# Nanobody interface review: a mycobacterial LAGLIDADG homing endonuclease domain

This site asks a binder to cover exposed nonpolar side chains on a largely helical surface while accommodating the charged and polar groups among them. The target is a homing endonuclease LAGLIDADG domain-containing protein from Mycobacteriaceae. None of these binders has been made or tested; all structures and binding effects are computed.

Target sequence: MPLPQHGPGRKHSRTIALGPWRQDLVDQATEDFLRGLIHSDGCRVIANDRGVASIRYHFTNRSEDILGLFTDALDNLDIPWTRSTKYVVSIYRKAATARLDEFIGPKR

Starting nanobody: QLQLVESGGGLVQAGGSMRLSCAASGSIAFSLMGWHRQAPGKQRELVAAILLGETIYDDSVKGRFTISRDNTKNTVYLQMNSLKVEDTAVYYCARLGLRAGEEDYWGQGTQVTVSS

Predicted complex (target, then binder):
């Protein structure tokens, strides 16, 4: 027989996904946040890698705190990133840029 | 460790208003914050949640309750208007996990009693 719960609140400790309302809120809020940052201080470029086009995203900001929020948001969506310079976070893996393309949309 | 302290509960007449506050001991700017409630004999249920600029409400409180936050004060609010006797419960502030397997953290709760 399991012991009564003590202390604050219940945990989601099993190996299951978040419930639908929580997953939906997290996805919507995180995508909206990333879209705003990328439209403000980011860019989407097409690189030519020895005749092969590839999509890349770059986000540039002088604030370490803002870069951290940006990478935290990418982590929440399991989008891998690279710190390419002191002020720049880059996304260039094919699956990662495809995932961003699903919600970033054209702005410029 | 994050600590959450609720305040603002009490006794109010039906049709009245009340604002709950939840002071956090650390930054909540990128946290999923929520209010849940538990009425006697019932399971704890979601009331409202906020993450960044997005909010969600239980259908029973839509249009009457508003969740908000002040990141400079690390405080989450629940403005409750047009209160009903059915809103009587212990209200809990929570920092909810963003990913499967992350722990939820709960405050101690504050009693809200709505009299007819």
């Amino acid at each position: 027989m399991p012991l009564p719960q003590h202390g604050p609140g219940r945990k989601h400790s099993r190996t299951i996904a978040l419930g639908p309302w929580r997953q939906d809120l997290v996805d919507q809020a995180t995508e909206d946040f990333l879209r705003g940052l990328i439209h403000s201080d980011g860019c989407r470029v097409i690189a030519n890698d020895r005749g092969v086009a590839s999509i890349r995203y770059h986000f540039t900001n002088r604030s370490e705190d803002i870069l951290g929020l940006f990478t935290d948001a990418l982590d929440n969506l399991d989008i891998p990133w690279t710190r390419s310079t002191k002020y720049v976070v880059s996304i260039y893996r094919k699956a990662a840029t495809a995932r961003l393309d699903e919600f970033i949309g054209p702005k410029r | 460790q994050l600590q959450l302290v609720e305040s603002g509960g009490g006794l109010v007449q039906a049709g009245g208003s009340m604002r709950l506050s939840c002071a956090a001991s650390g930054s909540i700017a990128f946290s999923l914050m929520g209010w849940h409630r538990q009425a006697p004999g019932k399971q704890r249920e979601l009331v409202a949640a906020i993450l960044l600029g997005e909010t969600i409400y239980d259908d029973s409180v839509k249009g009457r309750f508003t969740i908000s936050r002040d990141n400079t004060k690390n405080t989450v609010y629940l403005q409750m208007n047009s209160l009903k006797v059915e809103d009587t419960a212990v209200y809990y502030c929570a920092r909810l996990g963003l990913r499967a397997g992350e722990e939820d953290y709960w405050g101690q709760g504050t009693q809200v009693t709505v009299s007819s």

Numbering is sequential along each chain and follows no antibody scheme. Each variant is compared with the parent sequence, meaning the best design up to that point.

## The base of CDR2 and the CDR3 loop

Proline in place of Ile50 is flagged as a predicted affinity loss. This CDR2 isoleucine only grazes target Leu25, while proline keeps no lasting contact and the nanobody docks differently. With so little direct contact at stake, the likely cost is distortion of the binder's backbone.

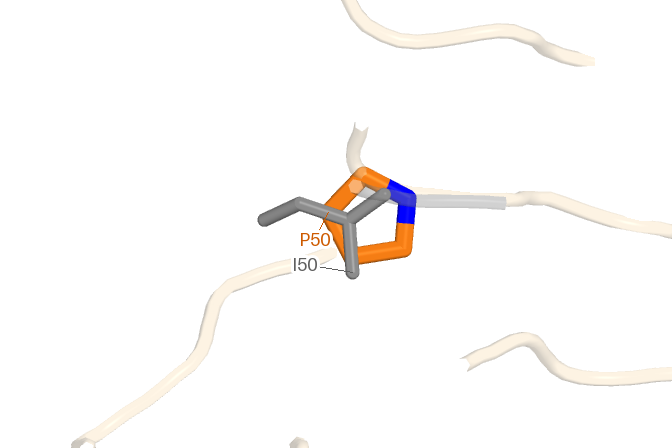
Proline (orange) in place of Ile50 (gray), with the parent overlaid on the new placement; target residues, blue in close-ups, are too distant to appear. Here and below, any dashes link polar atoms that lie close in one sampled model; the text counts only contacts that most of the models share.

The predicted consequence of lysine in place of Leu98 is strengthened binding. The CDR3 leucine brushes target Leu18, Val26 and Asn76, whereas lysine settles against Val26. Its methylene chain may cover the valine while its polar tip tolerates water. Lys98 is carried forward.

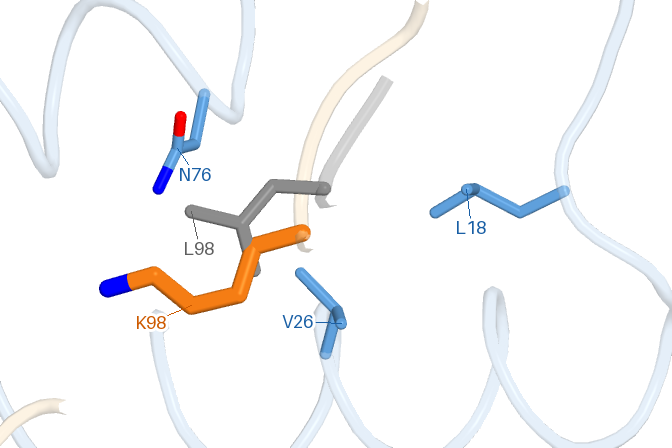
Lysine in place of Leu98, with target Leu18, Val26 and Asn76.

Here isoleucine in place of Thr55, with alanine in place of Leu96, sharply lowers predicted binding. In the parent sequence, Thr55 of CDR2 hardly reaches target Leu25, but Leu96 of CDR3 rests on target Trp21 and Arg22. The variant cannot be placed reliably on the target. Losing the leucine's bulk is a plausible cause, though neither edit is tried alone.

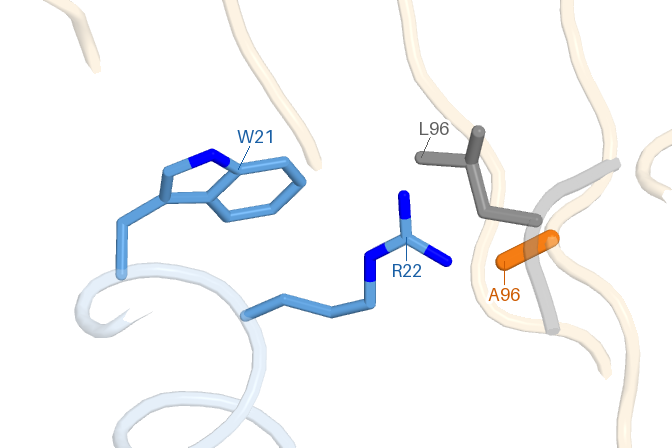
Alanine in place of Leu96, overlaid on the parent's placement, with target Trp21 and Arg22.

When asparagine in place of Ile50 and aspartate in place of Leu51 are introduced, the modelled complex is much weaker. Position 50 stays in marginal contact with target Leu25. Leu51 covers target Leu25, Val26 and Ala29, and aspartate gives up Val26. Burying a carboxylate on this nonpolar patch is probably costly, although the asparagine may also unsettle the nanobody.

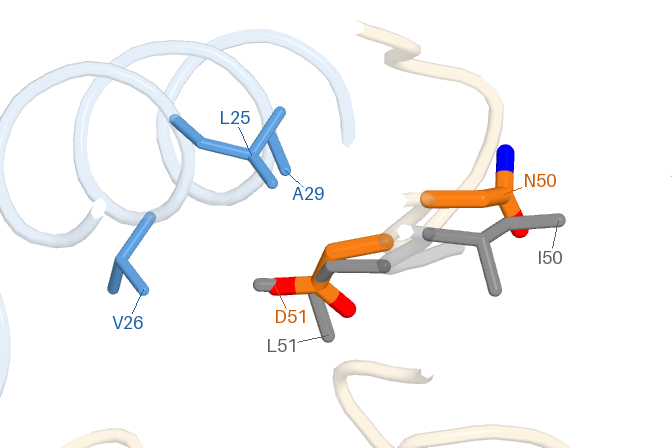
Aspartate in place of Leu51 and asparagine in place of Ile50, with target Leu25, Val26 and Ala29.

For proline in place of Arg99, the computed call is binding far below that of the parent sequence. Arg99 forms a salt bridge with target Asp72 and hydrogen bonds to its backbone and to Asn76. Proline can do neither, and lies against target Arg22 and Gln23 instead. The nanobody shifts, bringing its Phe30 onto target Asp72 and Ala73 and taking its Lys98 off target Val26.

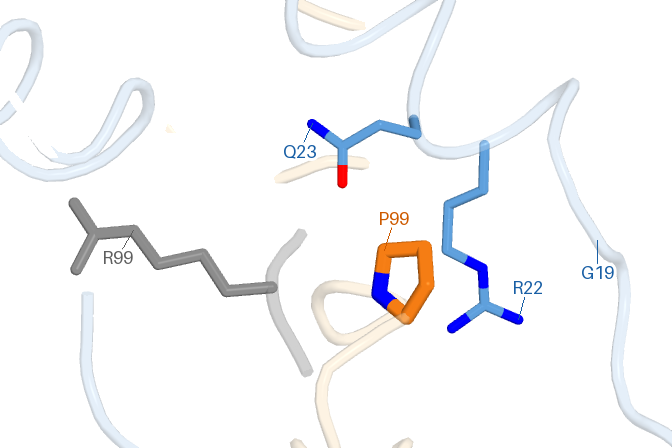
Proline in place of Arg99, with the parent overlaid on the new placement beside target Gly19, Arg22 and Gln23.

## CDR2 along the helix from target Leu25 to Phe33

Proline in place of Leu51, with glutamine in place of Glu103, is flagged for a large predicted affinity loss. No dependable bound arrangement emerges. Glu103 in CDR3 has no persistent target contact, so suspicion falls on removing the leucine from target Leu25, Val26 and Ala29 and constraining its backbone, though the pair cannot prove this.

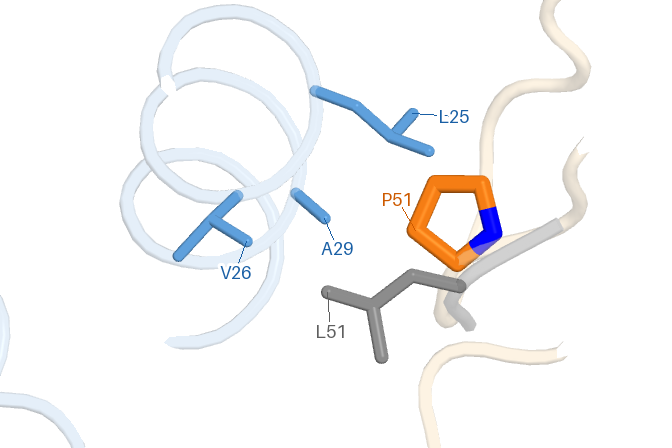
Proline in place of Leu51, overlaid on the parent's placement, with target Leu25, Val26 and Ala29.

The expected consequence of arginine in place of Glu54 is stronger binding. Glutamate lies against target Gln28 and Ala29, close to the like charge of Asp32. Arginine keeps that packing, hydrogen bonds to Gln28 and forms a salt bridge with Asp32, while binder Ile56 gains contact with target Leu25. Turning repulsion into attraction probably explains the gain. Arg54 joins Lys98 in the parent sequence.

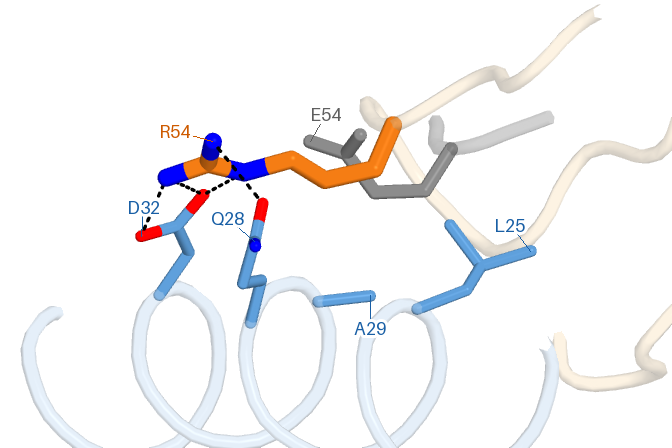
Arginine in place of Glu54, with target Leu25, Gln28, Ala29 and Asp32.

Here phenylalanine in place of Leu51 keeps predicted binding about steady. The ring covers target Leu25, Val26 and Ala29 as leucine does, while binder Lys98 loses its contact with Val26. The patch appears to accept a larger hydrophobe without rewarding it, and the edit is not kept.

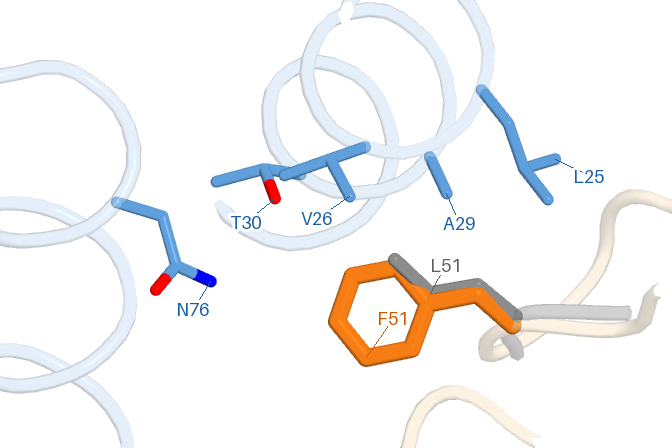
Phenylalanine in place of Leu51, with target Leu25, Val26, Ala29, Thr30 and Asn76.

With arginine in place of Leu52 and asparagine in place of Arg54, the predicted complex is far weaker. Leu52 spans target Ala29 and Phe33, but arginine retains only Phe33. Asn54 trades the salt bridge to target Asp32 for a hydrogen bond and loses the bond to Gln28. Binder Ile56 and Ala100 also leave target Leu25 and Ile16, respectively. Either edit could be responsible.

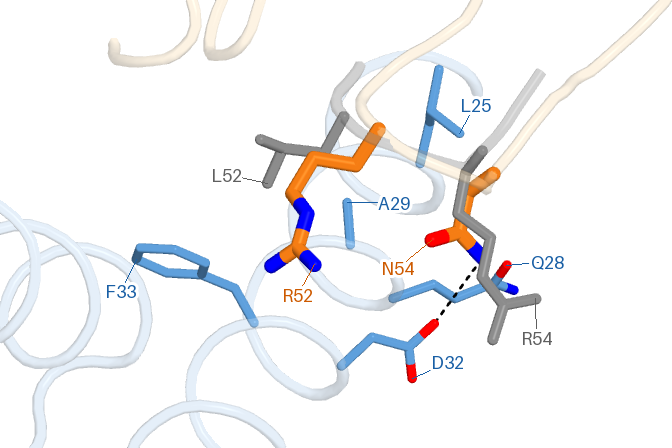
Asparagine in place of Arg54 and arginine in place of Leu52, with target Gln28, Ala29, Asp32 and Phe33.

## The loops around target Val26 and Asn76

The prediction for glycine in place of Lys98 is greatly weakened binding relative to the parent sequence. Glycine only skims target Leu18 and Val26, where lysine sits firmly against the valine. Lost packing and a more flexible CDR3 may both contribute.

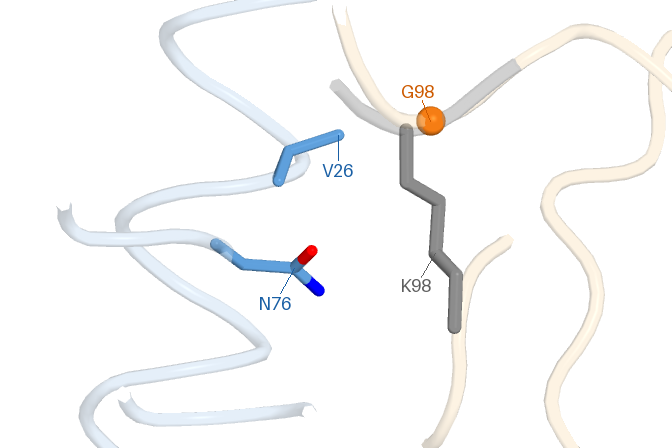
Glycine in place of Lys98, with target Val26 and Asn76.

Threonine in place of Arg54, with glutamate in place of Arg99, draws a flag for a large predicted drop in affinity. Thr54 lies against target Leu25, Gln28 and Ala29 but offers Asp32 only a hydrogen bond. Arg99, in this parent, pairs with target Asp75 and bonds to Asn76, whereas glutamate merely brushes Leu18. Binder Phe30, Leu52 and Lys98 also lose packing. Both salt bridges disappear together, and the new carboxylate is plausibly repelled by the target's acids.

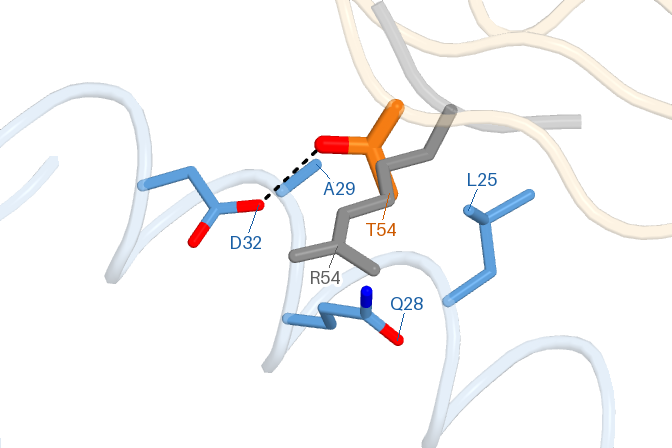
Threonine in place of Arg54, with target Leu25, Gln28, Ala29 and Asp32.

Isoleucine in place of Leu51 and glutamate in place of Gly97 result in weakened binding in the model. Isoleucine still covers target Leu25, Val26 and Ala29, and Glu97 keeps the backbone hydrogen bond to target Arg22. The nanobody shifts, however, and its Phe30 gains contacts with target Asp72, Ala73 and Asn76. Its Leu96, Arg99 and Ala100 lose packing against target Trp21, Asn76 and Ile16, respectively. Either edit might displace CDR3.

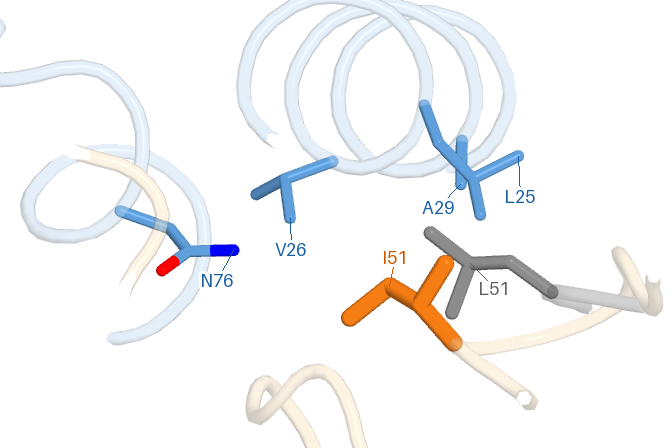
Isoleucine in place of Leu51, with target Leu25, Val26, Ala29 and Asn76.

Here phenylalanine in place of Lys98 greatly lowers predicted binding. The ring still meets target Val26, but binder Leu96 no longer rests on target Arg22, nor binder Arg99 on target Asn76. A bulky nonpolar group seems to disturb its neighbors in the loop.

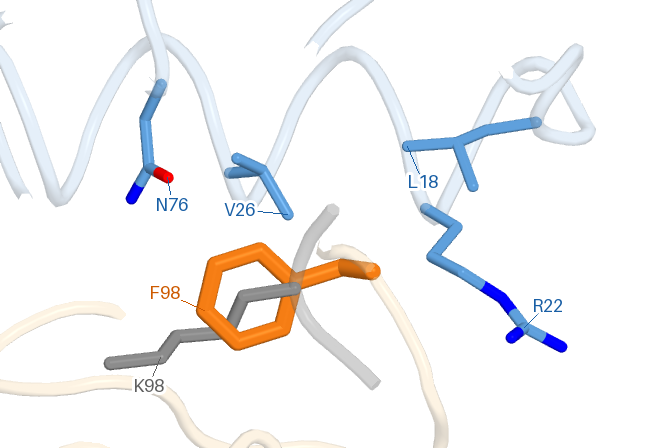
Phenylalanine in place of Lys98, with target Leu18, Arg22, Val26 and Asn76.

When threonine is introduced in place of Lys98, the modelled complex is about as tight as before. Threonine keeps the contact with target Val26 and hydrogen bonds to Asn76, while binder Ala100 leaves target Ile16. This suggests that position 98 needs some packing surface and a polar group, with positive charge optional. Lysine stays.

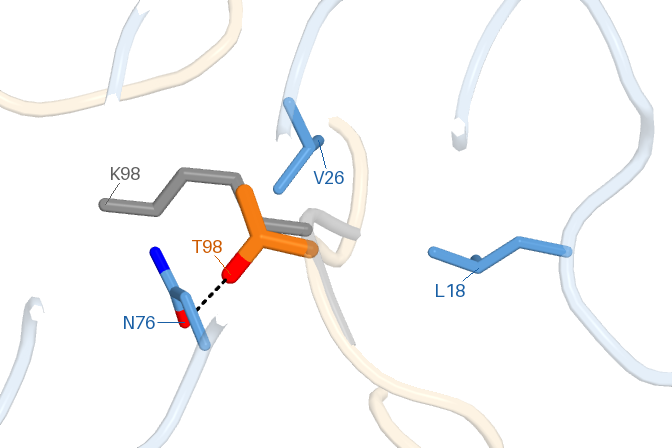
Threonine in place of Lys98, with target Leu18, Val26 and Asn76.

## The target loop at Ile16 and the adjoining helical face

For leucine in place of Ala100, the computed call is essentially unchanged binding. The CDR3 alanine touches target Ile16, and leucine extends to Ala17 as well. Extra coverage of this loop appears to add little, so alanine remains.

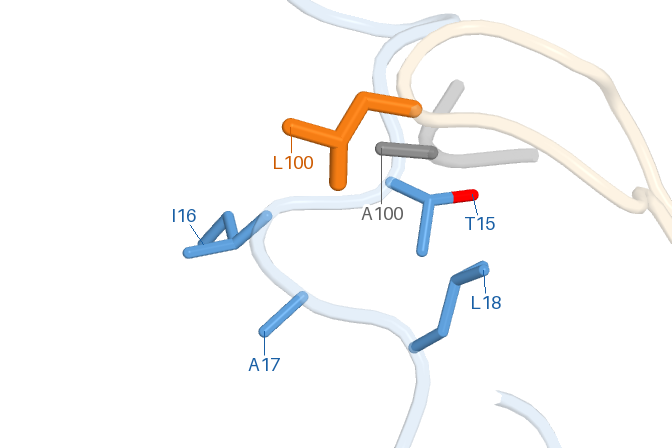
Leucine in place of Ala100, with target Thr15, Ile16, Ala17 and Leu18.

Lysine in place of Arg54, with phenylalanine in place of Leu96, is flagged as an expected affinity loss. Lysine preserves the salt bridge to target Asp32 but lacks the hydrogen bond to Gln28. Phe96 still lies on target Trp21 and Arg22, and binder Leu32 gains contact with that tryptophan. The cost could come from the missing bond or from the ring's bulk.

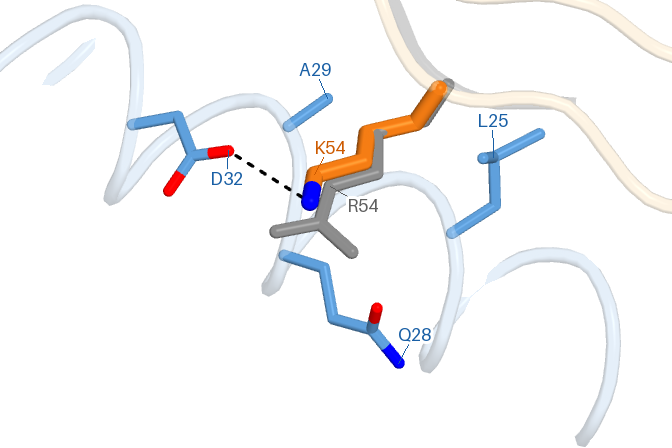
Lysine in place of Arg54, with target Leu25, Gln28, Ala29 and Asp32.

The predicted consequence of tyrosine in place of Phe30, with phenylalanine in place of Leu51, is strengthened binding. Both keep their predecessors' partners: target Phe33 and Leu69 for Tyr30 in CDR1, and target Leu25, Val26 and Ala29 for Phe51. Elsewhere, binder Lys98 and Arg99 gain salt bridges to target Asp72. Because Phe51 alone is neutral, the benefit probably comes from Tyr30 or from the combination, though their own contacts do not show how. Both edits are kept.

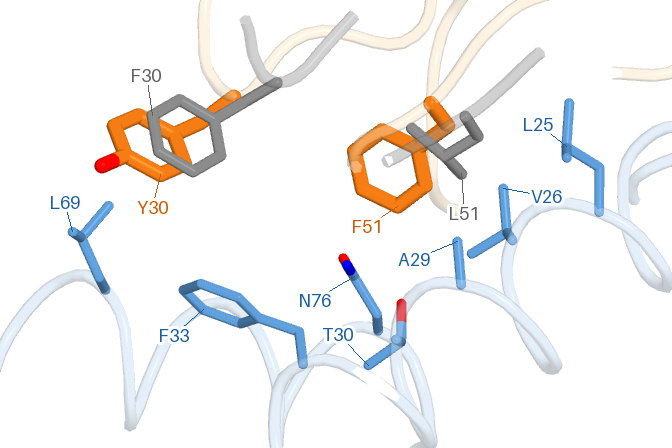
Phenylalanine in place of Leu51 and tyrosine in place of Phe30, with target Leu25, Val26, Ala29, Phe33 and Leu69.

## The whole interface

The best design carries Tyr30, Phe51, Arg54 and Lys98. It is predicted to bind far better than the starting nanobody, and its interface is modelled with confidence.

Final sequence: QLQLVESGGGLVQAGGSMRLSCAASGSIAYSLMGWHRQAPGKQRELVAAIFLGRTIYDDSVKGRFTISRDNTKNTVYLQMNSLKVEDTAVYYCARLGKRAGEEDYWGQGTQVTVSS

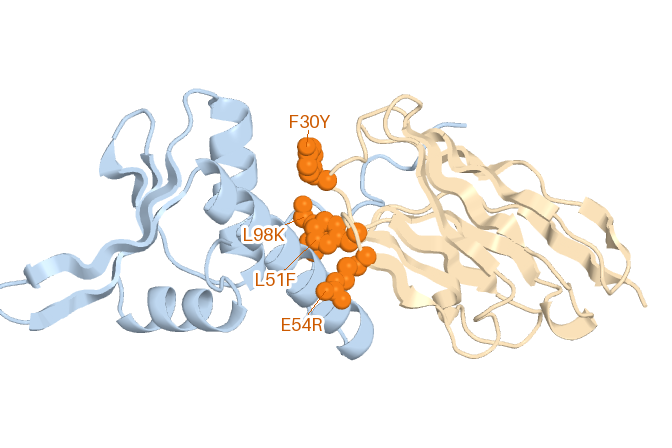
The final complex, with the target pale blue, the binder pale orange and side chains that differ from the start as orange spheres.

The predictions favor a nonpolar center. Binder position 51 suits leucine or phenylalanine over target Leu25, Val26 and Ala29, with binder Leu52 and Tyr30 covering target Phe33. Binder Leu96 rests on target Trp21, as do the unvaried binder residues Leu46, Ala49 and Ile56. Target Arg22 is held by the backbone of binder Gly97 and a salt bridge from binder Asp104.

Around that center, the predictions favor arginine at binder position 54 for target Gln28 and Asp32, arginine at 99 for target Asp72, Asp75 and Asn76, and lysine or threonine at 98. They disfavor proline at 50 or 99, glutamate at 54, and glycine, leucine or phenylalanine at 98. On the weaker evidence of paired edits, they also argue against aspartate or proline at 51, alanine at 96 and glutamate at 99.